# Side-chain replacements in a minibinder against an IrrE N-terminal-like domain-containing protein

The site on this IrrE N-terminal-like domain-containing protein mixes exposed strand backbone, aromatic and aliphatic side chains, and charges of both signs. A binder must cover the nonpolar surface while offering partners to the polar groups it takes out of water. All structures and binding outcomes here are computational predictions, with no assay behind them.

Target sequence: MQKIIEKADEIRKKYGLDDLCFVAEKLGAKVVEYPLGKIIKEAYFKDLGVIVIDPGLHPYKKRHLIAHGLAHHLFHRNKKVNYFLDQGRCFFKNLDVIKQEREAEVFAAYFLIPKDKLNAILSEEWVKESLDPIPELAEEFQVSEHFMKKRLEFEKMLE

Starting design: MNFYLRVESDDEDDLPLTEQLAELFEEITEELRESGDGDGGGGYSTEELVLEFLDLVREVQDLSPEEAERAMRRFRRRIRRRRR

Predicted complex (target, then binder):
Amino acid sequence: MQKIIEKADEIRKKYGLDDLCFVAEKLGAKVVEYPLGKIIKEAYFKDLGVIVIDPGLHPYKKRHLIAHGLAHHLFHRNKKVNYFLDQGRCFFKNLDVIKQEREAEVFAAYFLIPKDKLNAILSEEWVKESLDPIPELAEEFQVSEHFMKKRLEFEKMLE
Amino acid sequence: MNFYLRVESDDEDDLPLTEQLAELFEEITEELRESGDGDGGGGYSTEELVLEFLDLVREVQDLSPEEAERAMRRFRRRIRRRRR
């Protein structure tokens, strides 16, 4: 996982986070919005380098899924992957798919929420005094509350 | 040709549909690669295939399992006929 985190830091430092479609293009990928239906939120087509995002998603969710698609573009181009479920369920018996999805989520989490900025904010008094700081932290980093919780979980598990 | 579909559902019954869609796409793209229909001007472009597949993906999510299987069979037949 350390190599995943280092790559996330490298790309963020080089291109910033202001325009993730621009970042994708610099990495040889293209972000396209196209309706995907009720349960499918993102697709990635390796031969084209295309990340497809459902246009009806909240902007913070779009940031998450663009970063997630970029991880597959960067690390999983030569892997056989059919699909995966958000919400912590994986129905594949193949451990490689579970690992690939975890790598993608770690990349997205550290790409969008840098460790140094997270540590600085966590040291602030309003966070220490808050009963539940997740909503305000999520807003600070422009991500969903679920994504923010996952980022904090990775910090505990990977340290 | 490999790809990912990100599914966000609490219902395990959605899993077979997404597996069938993934297998269909891989089957069709392998058949196109093996047939040598790689010219850019006269055949079925990869971009057109992707867009038609995404339309199928959206359509089948509102269908019963039997209706979804029929839609996927029609899609498969349509793609194969364009190769002739």
């Amino acid at each position: 996982m350390q190599k995943i985190i280092e790559k996330a830091d490298e790309i963020r430092k080089k291109y910033g986070l202001d325009d993730l479609c621009f970042v994708a293009e610099k990495l040889g990928a293209k972000v396209v919005e196209y309706p995907l239906g009720k349960i499918i939120k993102e697709a990635y087509f390796k031969d084209l380098g295309v990340i497809v995002i459902d246009p009806g998603l909240h902007p913070y969710k779009k940031r998450h899924l663009i970063a997630h698609g970029l991880a597959h573009h960067l690390f999983h181009r030569n892997k056989k992957v059919n699909y995966f479920l958000d919400q912590g369920r994986c129905f594949f018996k193949n451990l490689d798919v579970i690992k690939q999805e975890r790598e993608a989520e770690v990349f997205a989490a550290y790409f969008l929420i840098p460790k140094d900025k997270l540590n600085a904010i966590l040291s602030e008094e309003w966070v220490k005094e808050s009963l539940d700081p997740i909503p305000e932290l999520a807003e600070e980093f422009q991500v969903s509350e679920h994504f923010m919780k996952k980022r904090l979980e990775f910090e505990k598990m990977l340290e | 040709m490999n790809f990912y579909l990100r599914v966000e559902s609490d219902d395990e019954d959605d899993l077979p549909l997404t597996e069938q869609l993934a297998e269909l796409f891989e089957e069709i793209t392998e058949e196109l690669r093996e047939s040598g229909d790689g010219d850019g001007g006269g055949g079925y472009s990869t971009e057109e295939l992707v867009l038609e597949f995404l339309d199928l993906v959206r359509e089948v999510q509102d269908l019963s399992p039997e209706e979804a299987e029929r839609a996927m069979r029609r899609f498969r037949r349509r793609i194969r006929r364009r190769r002739r």

The 84-residue binder meets the target with an N-terminal strand, the loops on either side of it, and two helices. Each variant is built on and compared with the baseline, the best design so far. Replacements always refer to the binder.

## 1. L5F/V7Q/E8D

Strand residues L5 and V7 touch target I40 and I39/L85, respectively, and loop residue E8 forms a salt bridge with target K61. The modelled interface is about as good after the replacements, and the baseline stands.

The pose shifts. F5 adds target A43, but the K61 bridge and the backbone bonds of positions 5 and 7 disappear, as do R6's hydrogen bond to target H68 and bridge to E101. The contacts do not explain this tolerance.

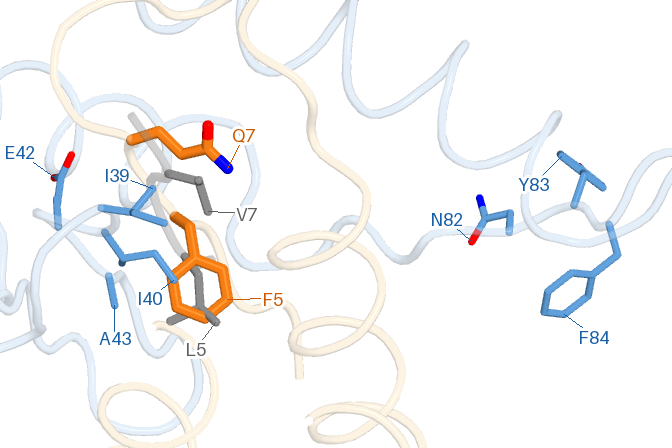
L5F/V7Q near target I39, I40, A43 and F84, with old side chains gray, new ones orange and target residues blue. Dashes in these pictures mark polar contacts in a single prediction; the text goes by what most predictions agree on, which may be fewer bonds.

## 2. D10E/T18A

Loop residue D10 grazes target Q87, while T18 in helix 1 rests against target Y83. This variant is expected to be a stronger binder and becomes the baseline.

The backbone of E10 hydrogen-bonds to target R89, A18 has no lasting contact, and R58 loses its bond to the backbone of target P35. Alanine may help by favoring the helix, but neither replacement can be credited alone.

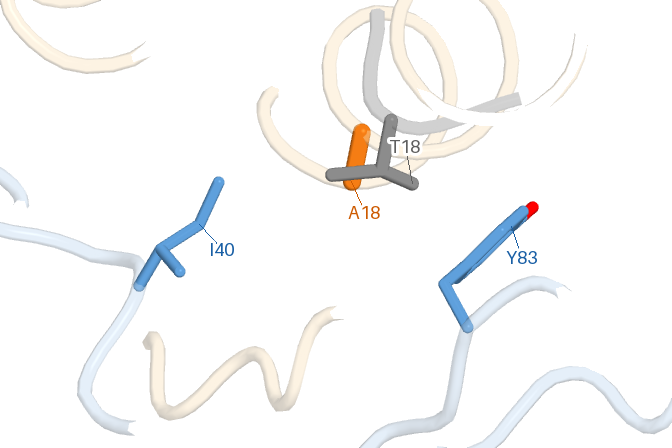
T18A with target I40 and Y83.

## 3. L15R/Q61E

L15 in helix 1 lies against target L85 and F91, and Q61 in helix 2 hydrogen-bonds to the backbone of target L36, K38 and I39. By the model, the variant is far less likely to bind, so it is dropped.

It cannot be placed reliably on the target. Chemically, arginine brings charge to a nonpolar patch and glutamate lacks glutamine's hydrogen-bond donor, so either could contribute.

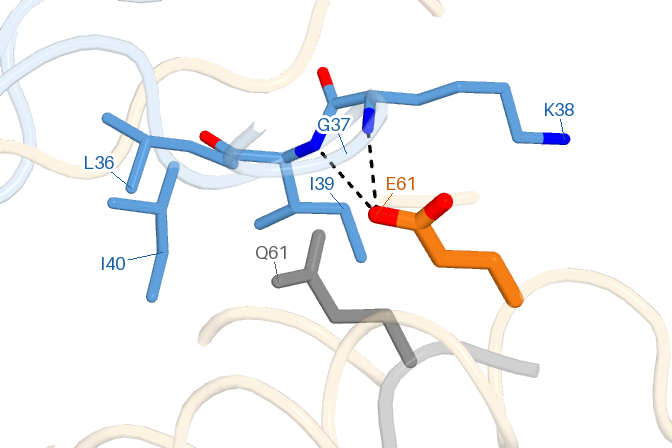
Q61E at the target loop from L36 to I40.

## 4. N2L/D55W

N2, just before the strand, pairs backbones with target K46 and bonds to the backbone of K79. D55 in helix 2 hydrogen-bonds to target Y34. The modelled interface deteriorates sharply, and neither replacement is kept.

L2 retains the K46 pairing without the K79 bond, while W55 only brushes Y34. Depriving the tyrosine of its acceptor is a plausible cost, though leucine's share is unknown.

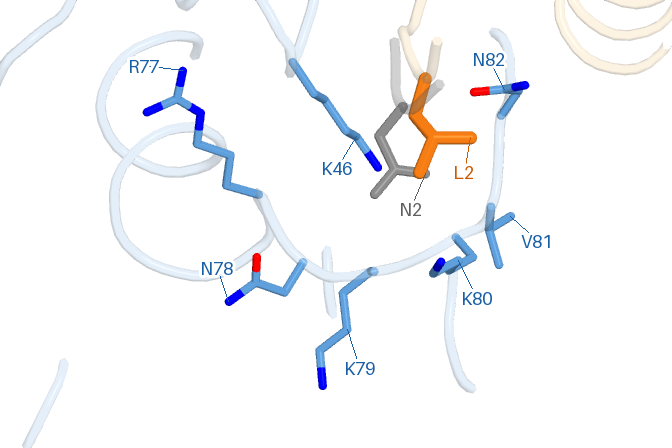
N2L beside target K46 and R77 to N82.

## 5. E10D/E47A/Q61E

The E10 backbone bonds to target R89, E47 in helix 2 touches target L48, and Q61 holds the target loop around K38. A weaker binder is expected, leaving the baseline in place.

D10 and A47 hardly reach their former partners. E61 keeps the K38 backbone bond but loses those to L36 and I39, and S9 leaves target I39. A looser hold on this loop may contribute.

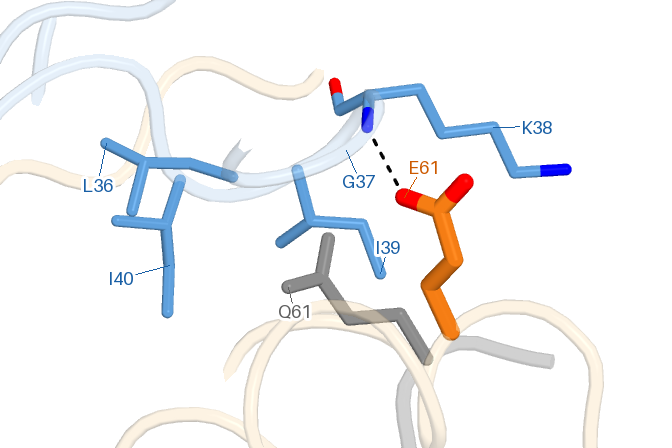
Q61E with target L36, G37, K38, I39 and I40.

## 6. S9T/E10D/T46L

In the loop after the strand, S9 touches target I39, and both S9 and E10 bond through their backbones to target R89. T46 in helix 2 meets target L48. The modelled interface improves, and all three replacements enter the baseline.

T9 stays on I39 and L46 on L48, but the R89 bonds vanish and are evidently dispensable. Extra nonpolar surface against these aliphatic residues may account for the gain, although no replacement is isolated.

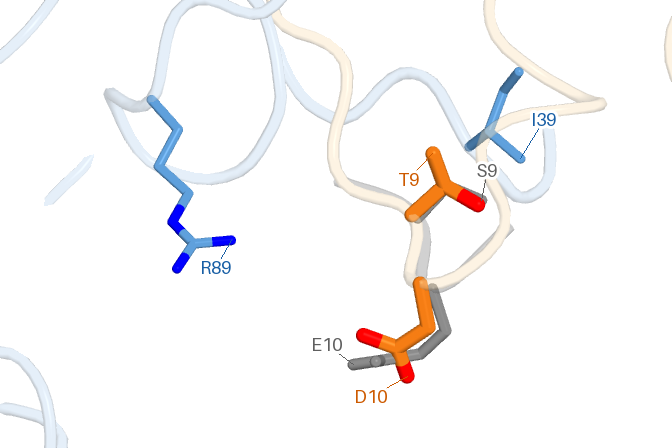
S9T/E10D with target I39 and R89.

## 7. L15R/E47A/Q61E

L15 contacts target F91, E47 skims target L48, and Q61 bonds to the target loop backbone. This combination is expected to be a much weaker binder and is discarded.

R15 still meets F91 but sits near the like charge of target R89, and E61 again keeps only its K38 bond. F3's contact and E26's hydrogen bond with target N82 also go. Variant 5 carries E47A/Q61E with a smaller penalty, which points to the arginine, though the baselines differ.

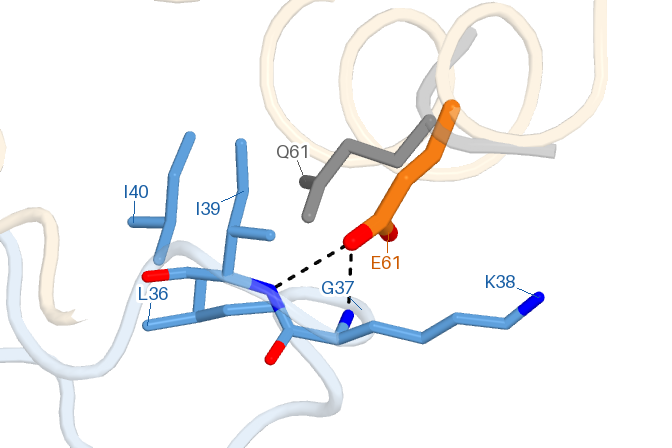
Q61E against target residues L36 to I40.

## 8. N2F/F25S/E26L

N2 pairs with target K46 and bonds to the R77 and K79 backbones. In helix 1, F25 covers target F45 and E26 hydrogen-bonds to target N82. Binding becomes far less likely, by the model, and the baseline is unchanged.

F2 now lies on F45 without the K46 pairing, S25 scarcely touches target Y83, and L26 meets Y83 and F92. The new partners suggest a rearranged interface, perhaps because serine cannot supply phenylalanine's nonpolar bulk.

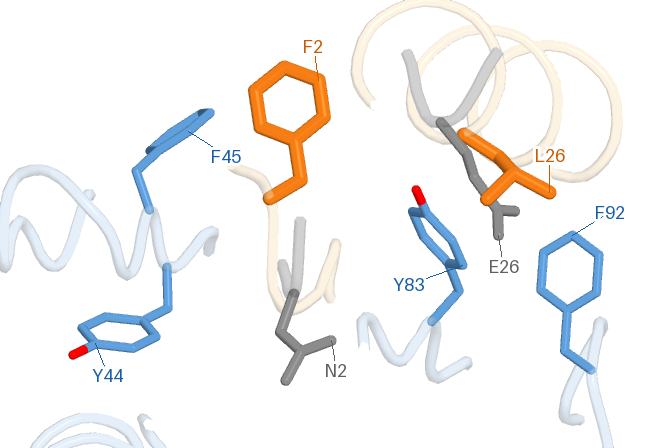
N2F/E26L with target Y44, F45, Y83 and F92, the old binder laid onto the new pose.

## 9. R6K/E8M/D14M

Strand residue R6 bridges to target E101 and E105 and hydrogen-bonds to H68. E8 bridges to target K61, and D14 in helix 1 touches target I39. The modelled interface deteriorates markedly, so the variant is set aside.

K6 keeps both salt bridges but loses H68, M8 meets K61 without a complementary charge, and M14 stays on I39. Charge alone may not reproduce arginine's fit. However, variant 1 tolerates losing the H68 bond and K61 bridge, so those losses are an incomplete explanation.

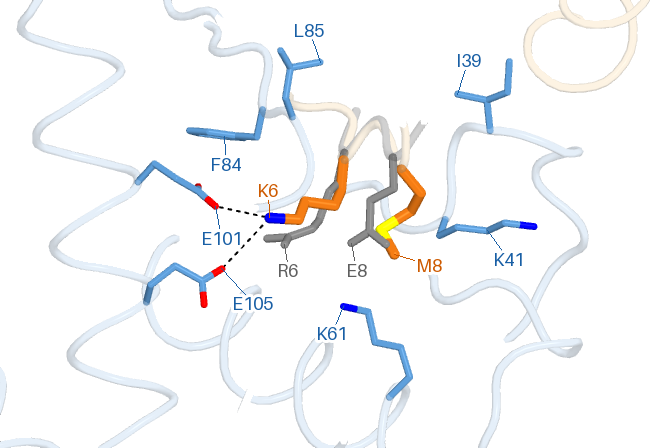
R6K/E8M among target K41, K61, F84, E101 and E105.

## 10. Y4Q/F53L/D55E

Strand residue Y4 sits among target Y44, H72, Y83 and F84 and hydrogen-bonds to E42 and H68. In helix 2, F53 touches target F45 and D55 bonds to target Y34. The result is expected to be a far weaker binder and is not adopted.

Q4 keeps its backbone pairing but loses both side-chain bonds and the Y83 and F84 contacts. L53 leaves the target, and E55 makes only glancing contact with Y34. Lost aromatic packing and hydrogen bonding probably both matter.

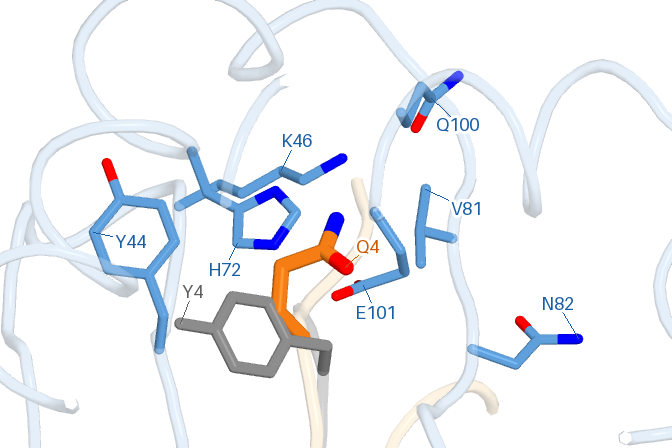
Y4Q with target Y44, K46, H72 and V81.

## 11. Y4W/R6M/E47L

Y4 bonds to target E42 and H68, R6 pairs with target E101 and E105, and E47 lightly touches target L48. By the model, this variant is much less likely to bind, and the baseline holds.

W4 reaches target H76, Q100 and E101 but lacks tyrosine's side-chain bonds. M6 forms no salt bridges, and L47 remains peripheral. Nonpolar bulk appears to be a poor substitute for polar partners in this acidic, histidine-lined region.

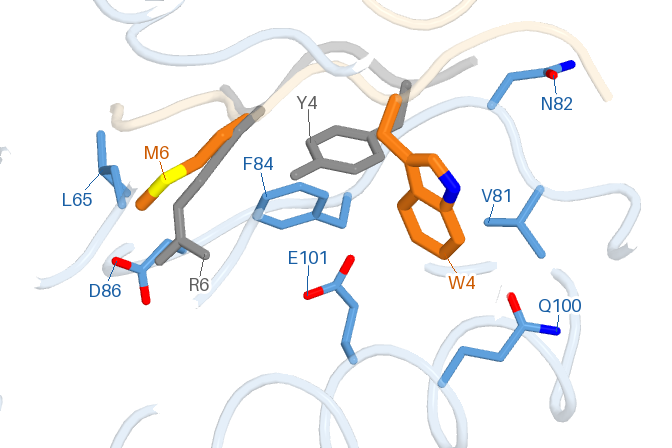
Y4W/R6M with target L65, F84, D86 and E101.

## 12. F25L/Q61E

F25 lies against target F45, while Q61 bonds to the backbone of target L36, K38 and I39. The modelled interface deteriorates, and the pair is not retained.

L25 hardly reaches F45, and binder F53 and L54 lose it too. E61 again keeps only the K38 bond. The phenyl ring may organize a hydrophobic cluster that leucine cannot sustain.

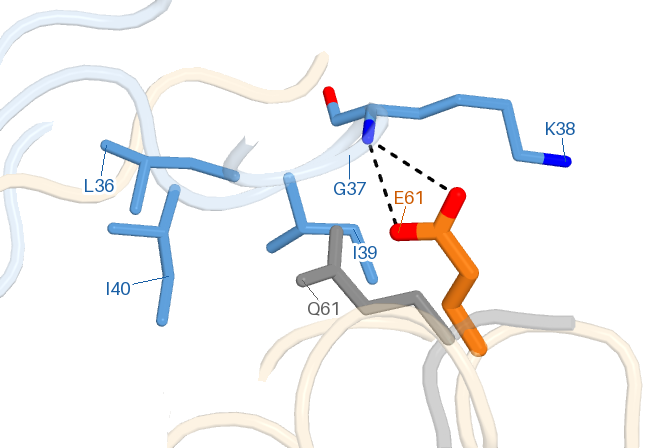
Q61E beside the target loop spanning L36 to I40.

## 13. N2D/E47M/D55N

N2 bonds to the backbone of target R77 and K79, E47 grazes target L48, and D55 bonds to target Y34. The variant is less likely to bind, by the model, and goes no further.

D2 keeps the K46 pairing but loses the R77 and K79 bonds, M47 gains nothing, and N55 only brushes Y34. As with tryptophan and glutamate, the Y34 bond is lost, suggesting that both aspartate's length and its charge matter.

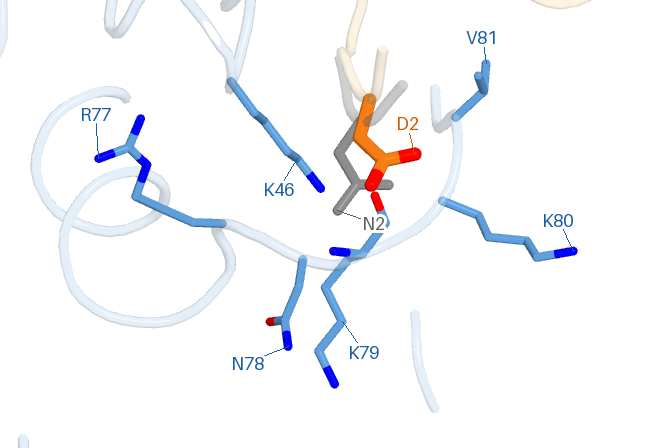
N2D near target K46, R77 and K79.

## 14. N2G/E26A/Q61E

N2 bonds to the backbone of target R77 and K79, E26 to target N82, and Q61 to the target loop around K38. The variant is expected to bind about as well as the baseline, which stays.

G2 retains just the K46 pairing, A26 touches N82 without a hydrogen bond, and E61 keeps only its K38 bond. Binder R58 regains the target P35 backbone, while V7 loses target L85 and D86. Q61E is thus tolerable here and may not by itself explain earlier declines.

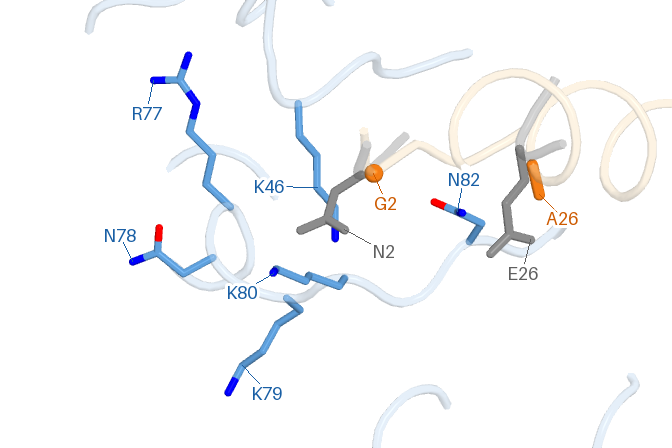
N2G/E26A with target K46, R77, K79 and N82.

## 15. N2G/E19Q

N2 links target K46, R77 and K79, while E19 in helix 1 has marginal contact with target Y83 and F92. The modelled interface is essentially unchanged in quality, and the baseline is retained.

G2 again keeps only the K46 pairing, Q19 settles against F92, and L15 loses target F91. Asparagine's side-chain bonds appear optional, so their loss alone is unlikely to explain variants 4 and 13.

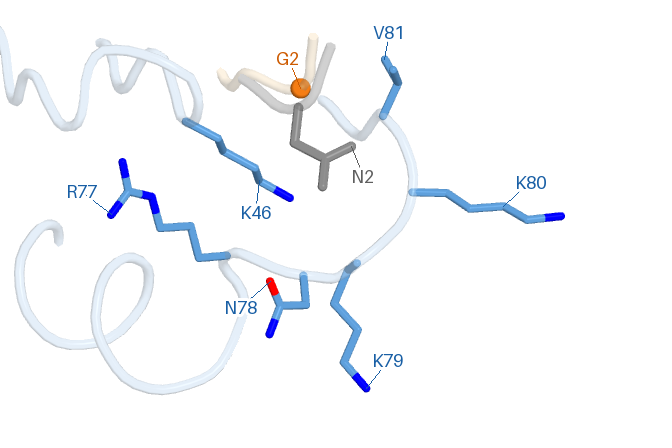
N2G with target K46 and R77 to V81.

## 16. N2E/E8Y/Q61K

N2 pairs with target K46, E8 bridges to target K61, and binder Q61 bonds to the target loop backbone. A much weaker binder is expected, and the variant is rejected.

No dependable pose emerges, so the cause is uncertain. Tyrosine adds bulk and removes a complementary charge, while the new lysine could be repelled by target K38.

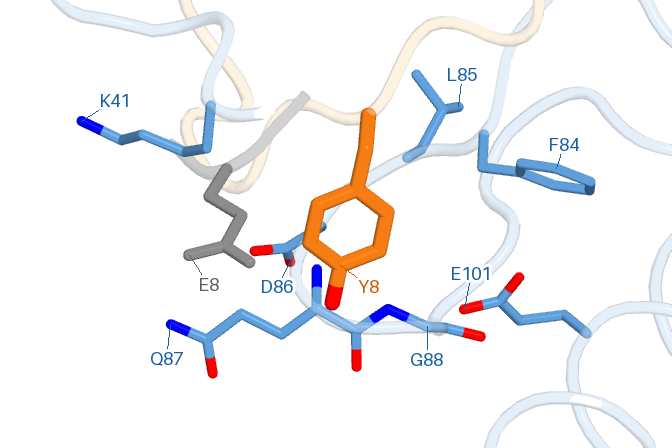
E8Y near target K41, F84, D86 and E101, with the variant laid onto the earlier design's pose.

## The final design and the site's preferences

Variant 6 is the best overall. It differs from the start by S9T/T18A/T46L, position 10 having returned to aspartate. Its modelled interface is confident and much improved over the starting one.

Final design: MNFYLRVETDDEDDLPLAEQLAELFEEITEELRESGDGDGGGGYSLEELVLEFLDLVREVQDLSPEEAERAMRRFRRRIRRRRR

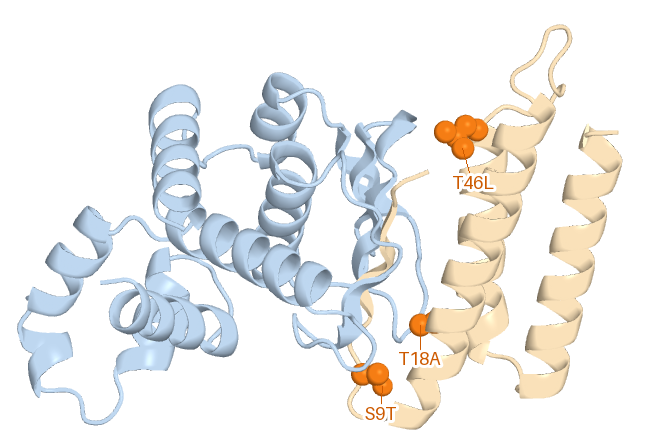
The final complex, with the target pale blue, the binder pale orange and side chains that differ from the start as orange spheres.

Because replacements come in groups, preferences at single positions are inferences. The predictions favor a binder whose residues 2 to 8 pair backbones with the target on both sides, along I39 to K46 and N82 to D86. On this strand they favor Y4, with a ring for the target's aromatics and a hydroxyl for E42 and H68, and R6, which reaches target H68, E101 and E105.

From the helices, they favor aromatic F25 and F53 against target F45, uncharged L15 near target F91 and R89, and the short carboxylate of D55 at target Y34. Q61 bonds to the target loop more fully than glutamate does, though glutamate can be tolerated. Threonine at 9, alanine at 18 and leucine at 46 accompany the predicted gains, and positions 2 and 19 allow some freedom.

The predictions argue against positive charge at 15, smaller side chains over target F45, and trading the polar groups at 4, 6 and 55 for nonpolar bulk.